# Designing a minibinder for a phosphoribosyltransferase domain

The target, a phosphoribosyltransferase domain-containing protein from Candidatus Paceibacterota: MLPKKFTLSDDSSMTVWSMLEFDERVRTLIHRLKYQGMYETAPLLADLLYFASYIPPVDMIVPIPLHRSRKKARGYNQSELIAMRLAHHLQIPVIPAVLRVVASAQQAKTSSRDERLHNLAGHFVLAPEYQASLQGKHILLLDDVLTTGATLTACAEVLQRAAPKEISGLTVAH

The starting binder, 74 residues long: MARKLSREELRKKAGGSADDVSEFFRNEREEYREVFRASGGRYTDGFREFYEISRSNAIELFLFYLEELAERRR

Modelled complex:
């Protein structure tokens, strides 16, 4: 299991571990999970992640907000369901610190320039009630699929504003 | 040392409930923790091979379970 590293804007790196390597069988499975309402499989997938993945010592899990197309189809956040069960195994909290912004990045033009630049991923903001609890912590970002790392990187950039100690990622597949 | 499960063994285990499959994952985790401890907490080649086989068994069982679940929902 070889992790991938992504450079963040402050020149720190985020290491991301994935349970599955992408191949034809895994691609078909991921498609079925996304389109067949596999809500009831989230605890099972969390158990598999707990067994079959390297998980560094972390203080909390932050789930990635569901991609808009998935939320439209299901009405629930699969990464959050997985995170809850995994966090139970690890005896750490789930902190929903990253919110999906419904408004486009263009609505952010009433915001400061710095806020607009941080919204270049377009859709994520820090939940302000959690900012203090993130300071100095090692955060595990959890998502179901790693492709380019754009979603994970965008969320990590948002979390950096709370001055965490370290950010790592965990995905089901890459 | 872990042994790769056959397709028949995997299919039989996948025919159980989600809780049965989760129990398999839990038992595999407990076993590889024991093997790791027995290796002195070292990431030896032997432990690495055991881990990869056990990991493969768990992933294959999960895939079979999802295939069974998809068939039931047709």
């Amino acid at each position: 299991m070889l992790p991938k590293k992504f450079t963040l804007s402050d020149d720190s790196s985020m290491t991301v571990w994935s349970m599955l390597e992408f191949d034809e069988r895994v691609r078909t499975l991921i498609h079925r999970l996304k389109y067949q309402g596999m809500y009831e499989t989230a605890p099972l997938l969390a158990d598999l992640l707990y067994f079959a993945s390297y998980i560094p010592p972390v203080d909390m899990i932050v789930p990635i907000p569901l991609h808009r197309s998935r939320k439209k189809a299901r009405g629930y956040n699969q990464s959050e369901l997985i995170a809850m069960r995994l966090a139970h195994h690890l005896q750490i909290p789930v902190i929903p610190a990253v919110l999906r912004v419904v408004a486009s990045a263009q609505q952010a033009k009433t915001s400061s320039r710095d806020e607009r630049l941080h919204n270049l991923a377009g859709h994520f903001v820090l939940a302000p009630e959690y900012q203090a609890s993130l300071q100095g912590k090692h955060i595990l970002l959890l998502d179901d699929v790693l492709t380019t790392g754009a979603t994970l990187t965008a969320c990590a950039e948002v979390l950096q504003r709370a001055a965490p100690k370290e950010i790592s990622g965990l995905t089901v597949a890459h | 040392m872990a042994r790769k499960l056959s397709r028949e063994e995997l299919r039989k285990k996948a025919g159980g409930s989600a809780d049965d499959v989760s129990e398999f994952f839990r038992n595999e985790r407990e076993e590889y923790r024991e093997v790791f401890r027995a290796s002195g907490g070292r990431y030896t080649d032997g432990f690495r091979e055991f881990y990869e086989i056990s990991r493969s068994n768990a992933i294959e069982l999960f895939l079979f379970y999802l295939e069974e679940l998809a068939e039931r929902r047709r």

The site is mostly helical. Target Leu29, Leu33, Leu44, Leu45, Leu48 and Phe51 form a hydrophobic surface, bordered by charged Arg25, Arg32, Glu40 and Asp47. The binder meets it with its second and third helices.

All structures and binding outcomes here are computed, not measured. Each step mutates the template, the best design so far, and is compared with it. Mutated residues belong to the binder, and the residues they contact belong to the target.

## The leucine surface and its borders

Problem 1. Binder Phe25 rests on Leu44, Asp47 and Leu48, and Leu66 on Leu29, Leu33 and Thr41. What follows from leucine in place of Phe25 and valine in place of Leu66?

Solution. Predicted binding is reduced. Leu25 misses Leu44, Val66 misses Thr41, and binder Leu69 loses Met38. The smaller side chains probably leave the surface less well covered.

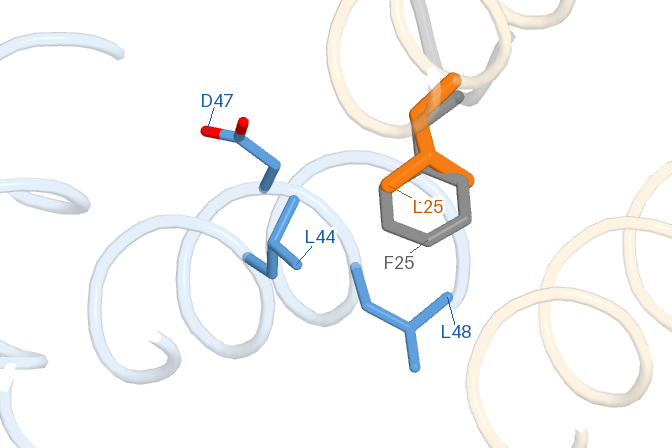
Leucine in place of Phe25 near target Leu44, Asp47 and Leu48, with the old side chain gray, the new orange and the target blue. Dashes in these pictures mark polar contacts in a single prediction; only those that persist from model to model count as bonds in the text.

Problem 2. Binder Ser22 hydrogen-bonds to Asp47, while Arg33 grazes Tyr50 and Glu67 grazes Arg25. How do arginine in place of Ser22, histidine in place of Arg33 and isoleucine in place of Glu67 fare?

Solution. The calculation strongly disfavors them and finds no reliable arrangement of the complex. Arginine complements Asp47 in charge, but may be too long for this position.

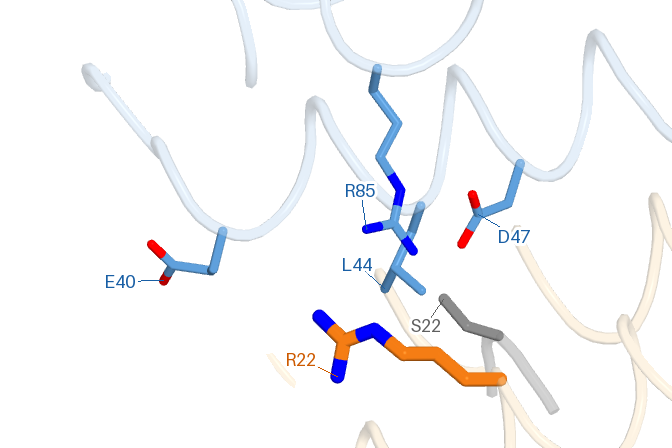
Arginine in place of Ser22, with target Glu40, Leu44, Asp47 and Arg85.

Problem 3. Binder Tyr65 lies on Leu44, next to Leu66 and Glu67 with the contacts just described. What happens with phenylalanine in place of Tyr65, proline in place of Leu66 and arginine in place of Glu67?

Solution. Predicted binding is greatly reduced, and the binder's placement becomes uncertain. Proline probably disrupts the helix, and the new arginine may repel target Arg25.

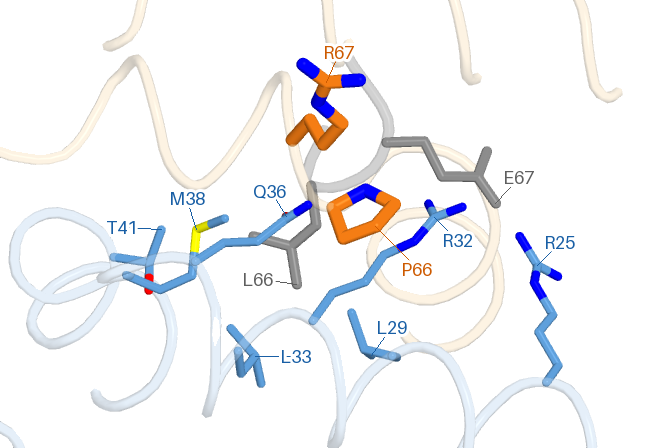
Proline in place of Leu66 and arginine in place of Glu67, laid onto the template's pose near target Arg25, Leu29, Leu33 and Thr41.

## Around target Leu33 and Phe51

Problem 4. Binder Ser22 bonds to Asp47, Tyr32 has no lasting partner, and Leu69 touches Met38. What comes of threonine in place of Ser22, arginine in place of Tyr32 and tryptophan in place of Leu69?

Solution. Predicted binding is greatly improved, and this becomes the template. Thr22 keeps the hydrogen bond and also packs against Asp47. Binder Arg32 hydrogen-bonds to the Phe51 backbone, Trp69 spreads over Leu33, Gly37, Glu40 and Thr41, and the backbone of binder Ala70 bonds to target Arg32. Any of these additions could contribute.

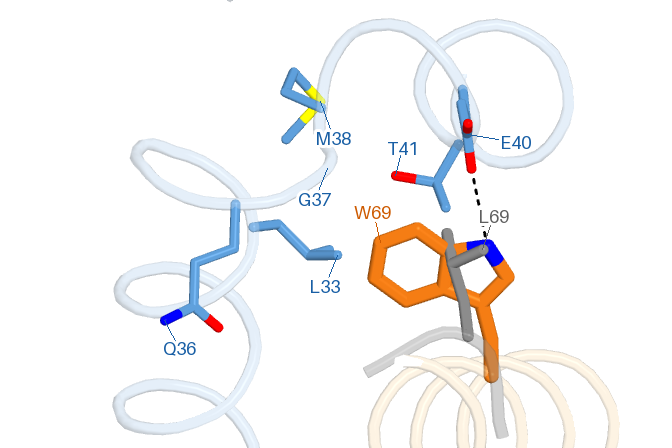
Tryptophan in place of Leu69, with target Leu33, Gly37, Glu40 and Thr41.

Problem 5. Binder Arg26 now leans on Phe51, Leu63 on Arg25, and Leu66 on Leu33 and Thr41. What about asparagine in place of Arg26, isoleucine in place of Leu63 and serine in place of Leu66?

Solution. The set is heavily disfavored by the calculation, leaving no dependable binding geometry. Small, polar serine plausibly strips nonpolar packing from position 66, though its companions may share responsibility.

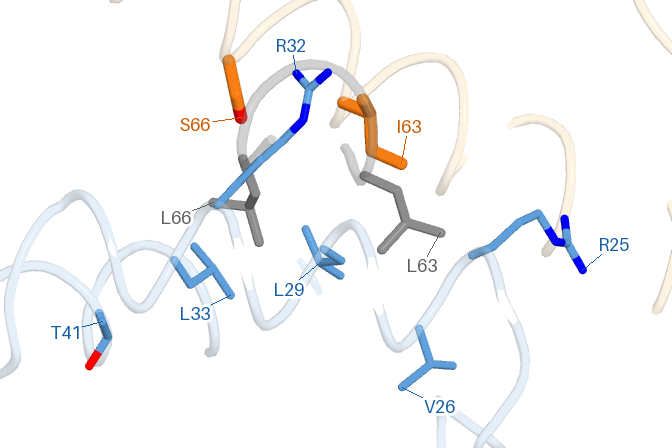
Isoleucine in place of Leu63 and serine in place of Leu66, with target Arg25, Leu29, Leu33 and Thr41.

Problem 6. Binder Arg29 lies against Tyr50 and Phe51, while Ala70 touches target Arg32 and bonds to it through the backbone. What do alanine in place of Arg29 and leucine in place of Ala70 do?

Solution. Predicted binding is improved, and both mutations enter the template. Ala29 retains Phe51, while Leu70 packs against target Arg32 and Leu33. This nonpolar contact may outweigh the losses, which include the backbone bond, binder Trp69's contact with Leu33 and binder Arg73's salt bridge to Glu40.

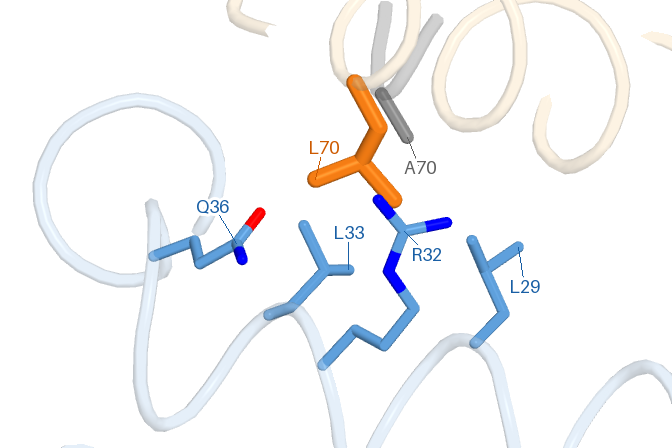
Leucine in place of Ala70, with target Leu29, Arg32, Leu33 and Gln36.

## The patch at target Leu44, Leu45 and Leu48

Problem 7. Binder Phe25 covers Leu44, Asp47, Leu48 and Phe51, Ala29 touches Phe51, and Phe62 sits on Leu44, Leu45 and Leu48. What results from tyrosine in place of Phe25, glycine in place of Ala29 and tryptophan in place of Phe62?

Solution. Predicted binding is sharply reduced. Trp62 additionally reaches Leu20 and Leu29, but Tyr25 loses Leu44, Gly29 loses Phe51, and binder Thr22 stops packing against Asp47. The larger ring may displace its neighbors, and glycine may loosen the helix.

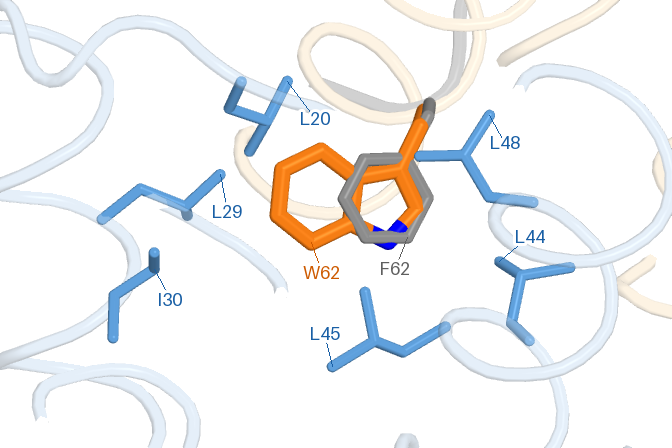
Tryptophan in place of Phe62, with target Leu20, Leu29, Leu44, Leu45 and Leu48.

Problem 8. Binder Phe62 occupies the leucine patch, Phe64 brushes Arg25, and Leu70 meets target Arg32 and Leu33. How does the design respond to tryptophan in place of Phe62, aspartate in place of Phe64 and tryptophan in place of Leu70?

Solution. The calculation strongly disfavors this variant and cannot place it with confidence. The tryptophans may crowd the interface, and aspartate is a poor helix former.

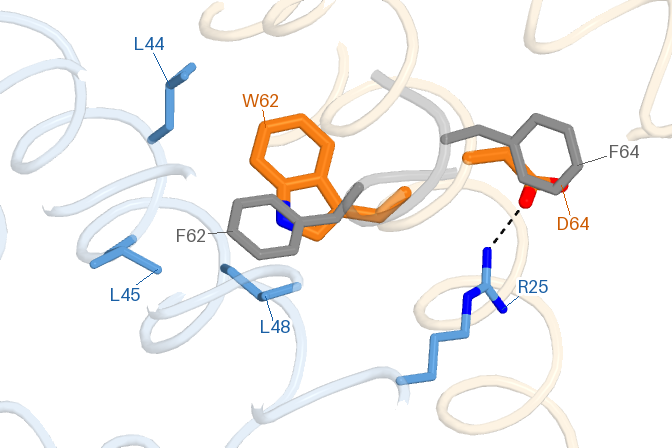
Tryptophan in place of Phe62 and aspartate in place of Phe64, with target Arg25, Leu44, Leu45 and Leu48.

Problem 9. Binder Phe25 and Phe62 share Leu44 and Leu48, and Ala29 touches Phe51. What is the effect of lysine in place of Phe25, valine in place of Ala29 and valine in place of Phe62?

Solution. Predicted binding is much reduced, with no trustworthy model of the complex. Removing both rings probably hollows out the hydrophobic center.

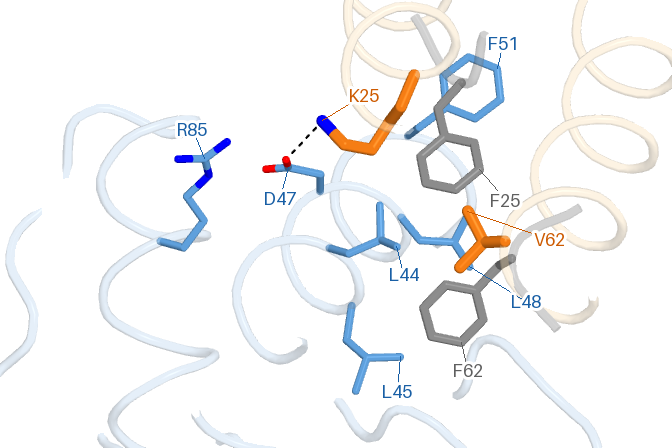
Lysine in place of Phe25 and valine in place of Phe62, with target Leu44, Leu45, Asp47 and Leu48.

Problem 10. Binder Arg26 leans on Phe51, binder Arg32 bonds to that residue's backbone, and Phe62 covers the leucines. What follows from serine in place of Arg26, phenylalanine in place of Arg32 and glutamate in place of Phe62?

Solution. The calculation disfavors them by a wide margin. Ser26 and Phe32 find no stable partners, and binder Phe25 loses Leu44. Glu62 touches Leu44 and Leu48 and hydrogen-bonds to the Leu45 backbone, but burying a charge among leucines is probably costly.

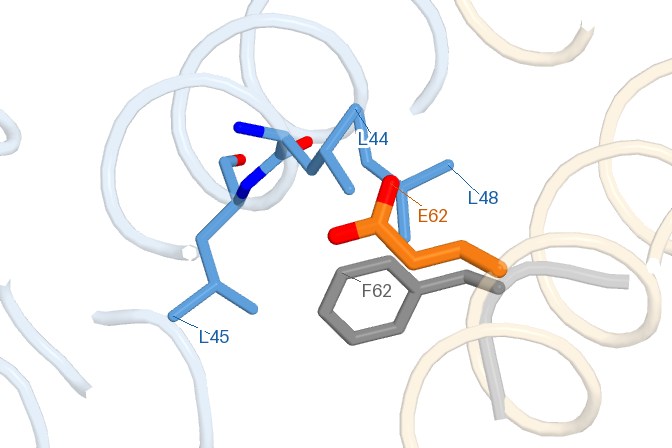
Glutamate in place of Phe62, with target Leu44, Leu45 and Leu48.

## Binder position 25 and the third helix

Problem 11. Binder Phe25 spans Leu44 to Phe51, Arg55 touches Ala52 and bonds to its backbone, and Trp69 covers Gln36, Gly37, Glu40 and Thr41. How do leucine in place of Phe25, valine in place of Arg55 and tyrosine in place of Trp69 fare?

Solution. Predicted binding is essentially unchanged, and the template stays. Leu25 misses Leu44, and Val55 only skims Met19 and Ala52. Tyr69 trades Gln36 for Leu33 and hydrogen-bonds to Glu40, so gains and losses may cancel.

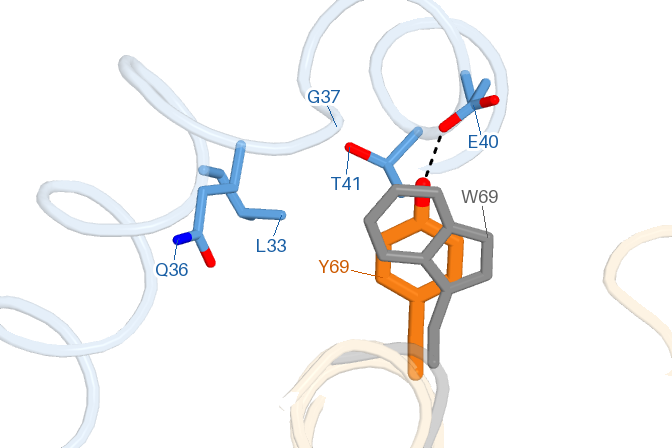
Tyrosine in place of Trp69, with target Leu33, Gly37, Glu40 and Thr41.

Problem 12. With those same template contacts, what happens with leucine in place of Phe25 and phenylalanine in place of Trp69?

Solution. Predicted binding is reduced, although binder Arg73 regains Glu40. Leu25 again misses Leu44, and Phe69 keeps Gly37, Glu40 and Thr41 but loses Gln36. The absent hydroxyl may explain the difference from step 11, but position 55 differs too.

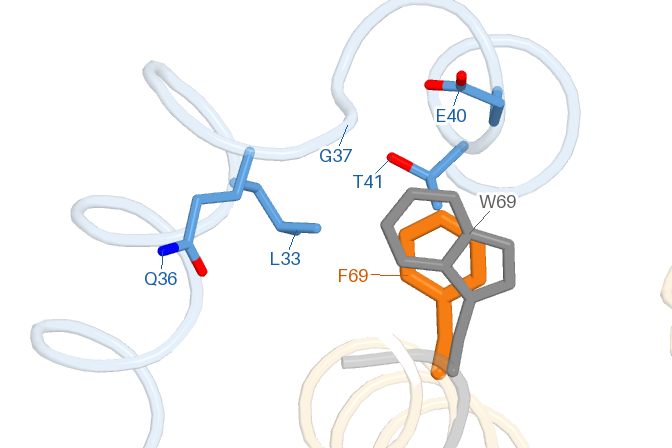
Phenylalanine in place of Trp69, with target Gln36, Gly37, Glu40 and Thr41.

Problem 13. Binder Phe25 spans Leu44 to Phe51, Phe64 brushes Arg25, and Leu70 meets target Arg32 and Leu33. What about leucine in place of Phe25, valine in place of Phe64 and alanine in place of Leu70?

Solution. The calculation disfavors the combination. Leu25 lacks Leu44, Val64 still brushes Arg25, and Ala70 exchanges side-chain packing for a backbone bond to target Arg32. Thinner packing at 25 and 70 is the likely cost.

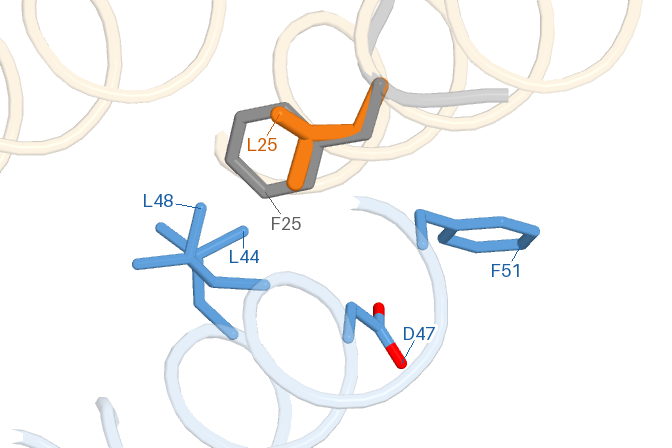
Leucine in place of Phe25, with target Leu44, Asp47, Leu48 and Phe51.

Problem 14. Binder Thr22 bonds to Asp47, Phe25 covers the neighboring leucines, and Arg55 holds Ala52. What comes of leucine in place of Thr22, valine in place of Phe25 and tyrosine in place of Arg55?

Solution. Predicted binding is severely reduced, and no credible docking emerges. Leucine has no hydroxyl to offer Asp47, and valine is probably too short to replace the ring.

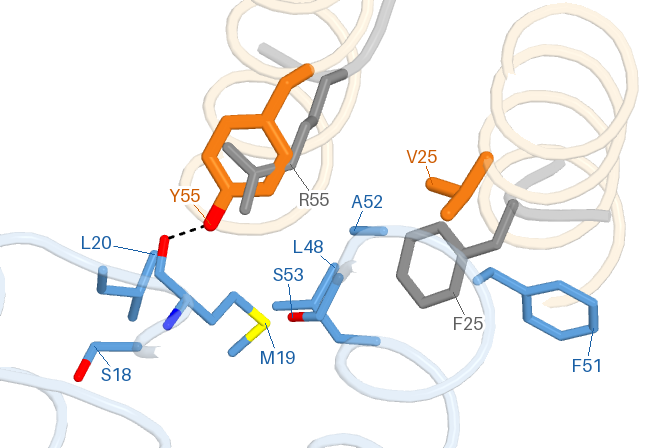
Tyrosine in place of Arg55 and valine in place of Phe25, with target Met19, Leu48, Phe51 and Ala52.

## The edges of the interface

Problem 15. Binder Asp45 makes no persistent contact, Arg55 bonds to the Ala52 backbone, and Ala58 grazes Leu48. What results from proline in place of Asp45, valine in place of Arg55 and valine in place of Ala58?

Solution. The calculation favors this set, which joins the template. Pro45 has no steady partner, Val55 skims Met19, and Val58 skims Leu48 and Ala52, so their own contacts explain little. The helix may settle differently: binder Ile59 trades Leu48 for Met19, Leu66 trades Leu33 for Leu44, and Glu67 packs against Arg25.

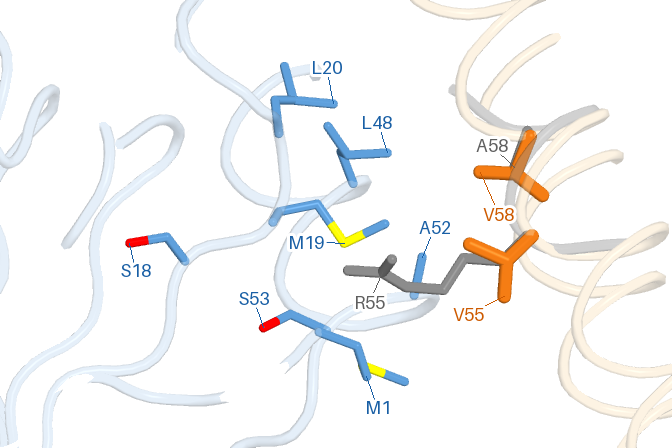
Valine in place of both Arg55 and Ala58, with target Met19, Leu48 and Ala52.

Problem 16. Binder Arg26 leans on Phe51, Glu71 forms a salt bridge with target Arg32, and Arg74 sits near that same positive charge. What do serine in place of Arg26, glycine in place of Glu71 and glutamine in place of Arg74 do?

Solution. Predicted binding is about the same, so the template is kept. Ser26 still touches Phe51, Gly71 loses the bridge, and Gln74 lightly contacts target Arg32 and Gln36. Relieved repulsion may offset the lost attraction.

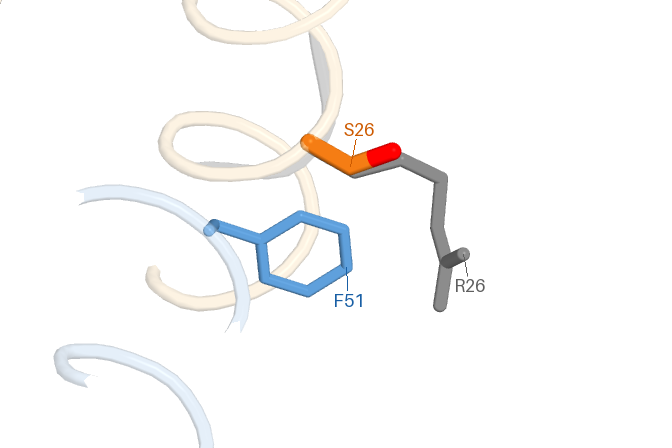
Serine in place of Arg26, with target Phe51.

## The whole interface

The best design comes from step 15 and carries the mutations of steps 4, 6 and 15. Its interface is confidently modelled, and predicted binding is greatly improved over the start.

Its sequence: MARKLSREELRKKAGGSADDVTEFFRNEAEERREVFRASGGRYTPGFREFYEISVSNVIELFLFYLEEWLERRR

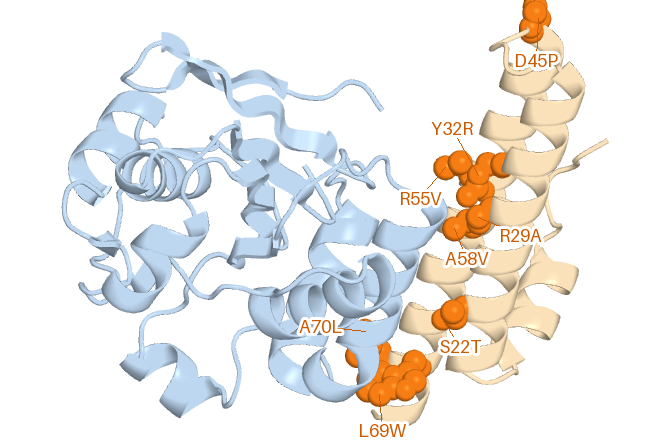
The final complex, with the target pale blue, the binder pale orange and side chains that differ from the start as orange spheres.

Because mutations came in groups, individual preferences are inferences. The predictions favor phenylalanine at binder positions 25 and 62 over the target's leucine patch, with leucine at 66 alongside. They favor a large aromatic at 69, tryptophan or possibly tyrosine, against Gly37, Glu40 and Thr41, and leucine at 70 against target Arg32 and Leu33.

Around this center, favored designs have a small hydroxyl side chain at 22 for Asp47, alanine at 29 and arginine at 32 for Phe51, valines at 55 and 58, and glutamates at 60 and 67 for target Arg25.

The predictions argue against charge or a change of size at 62, smaller side chains at 25 or 66, long ones at 22, and proline or glycine within the contacting stretches of helix.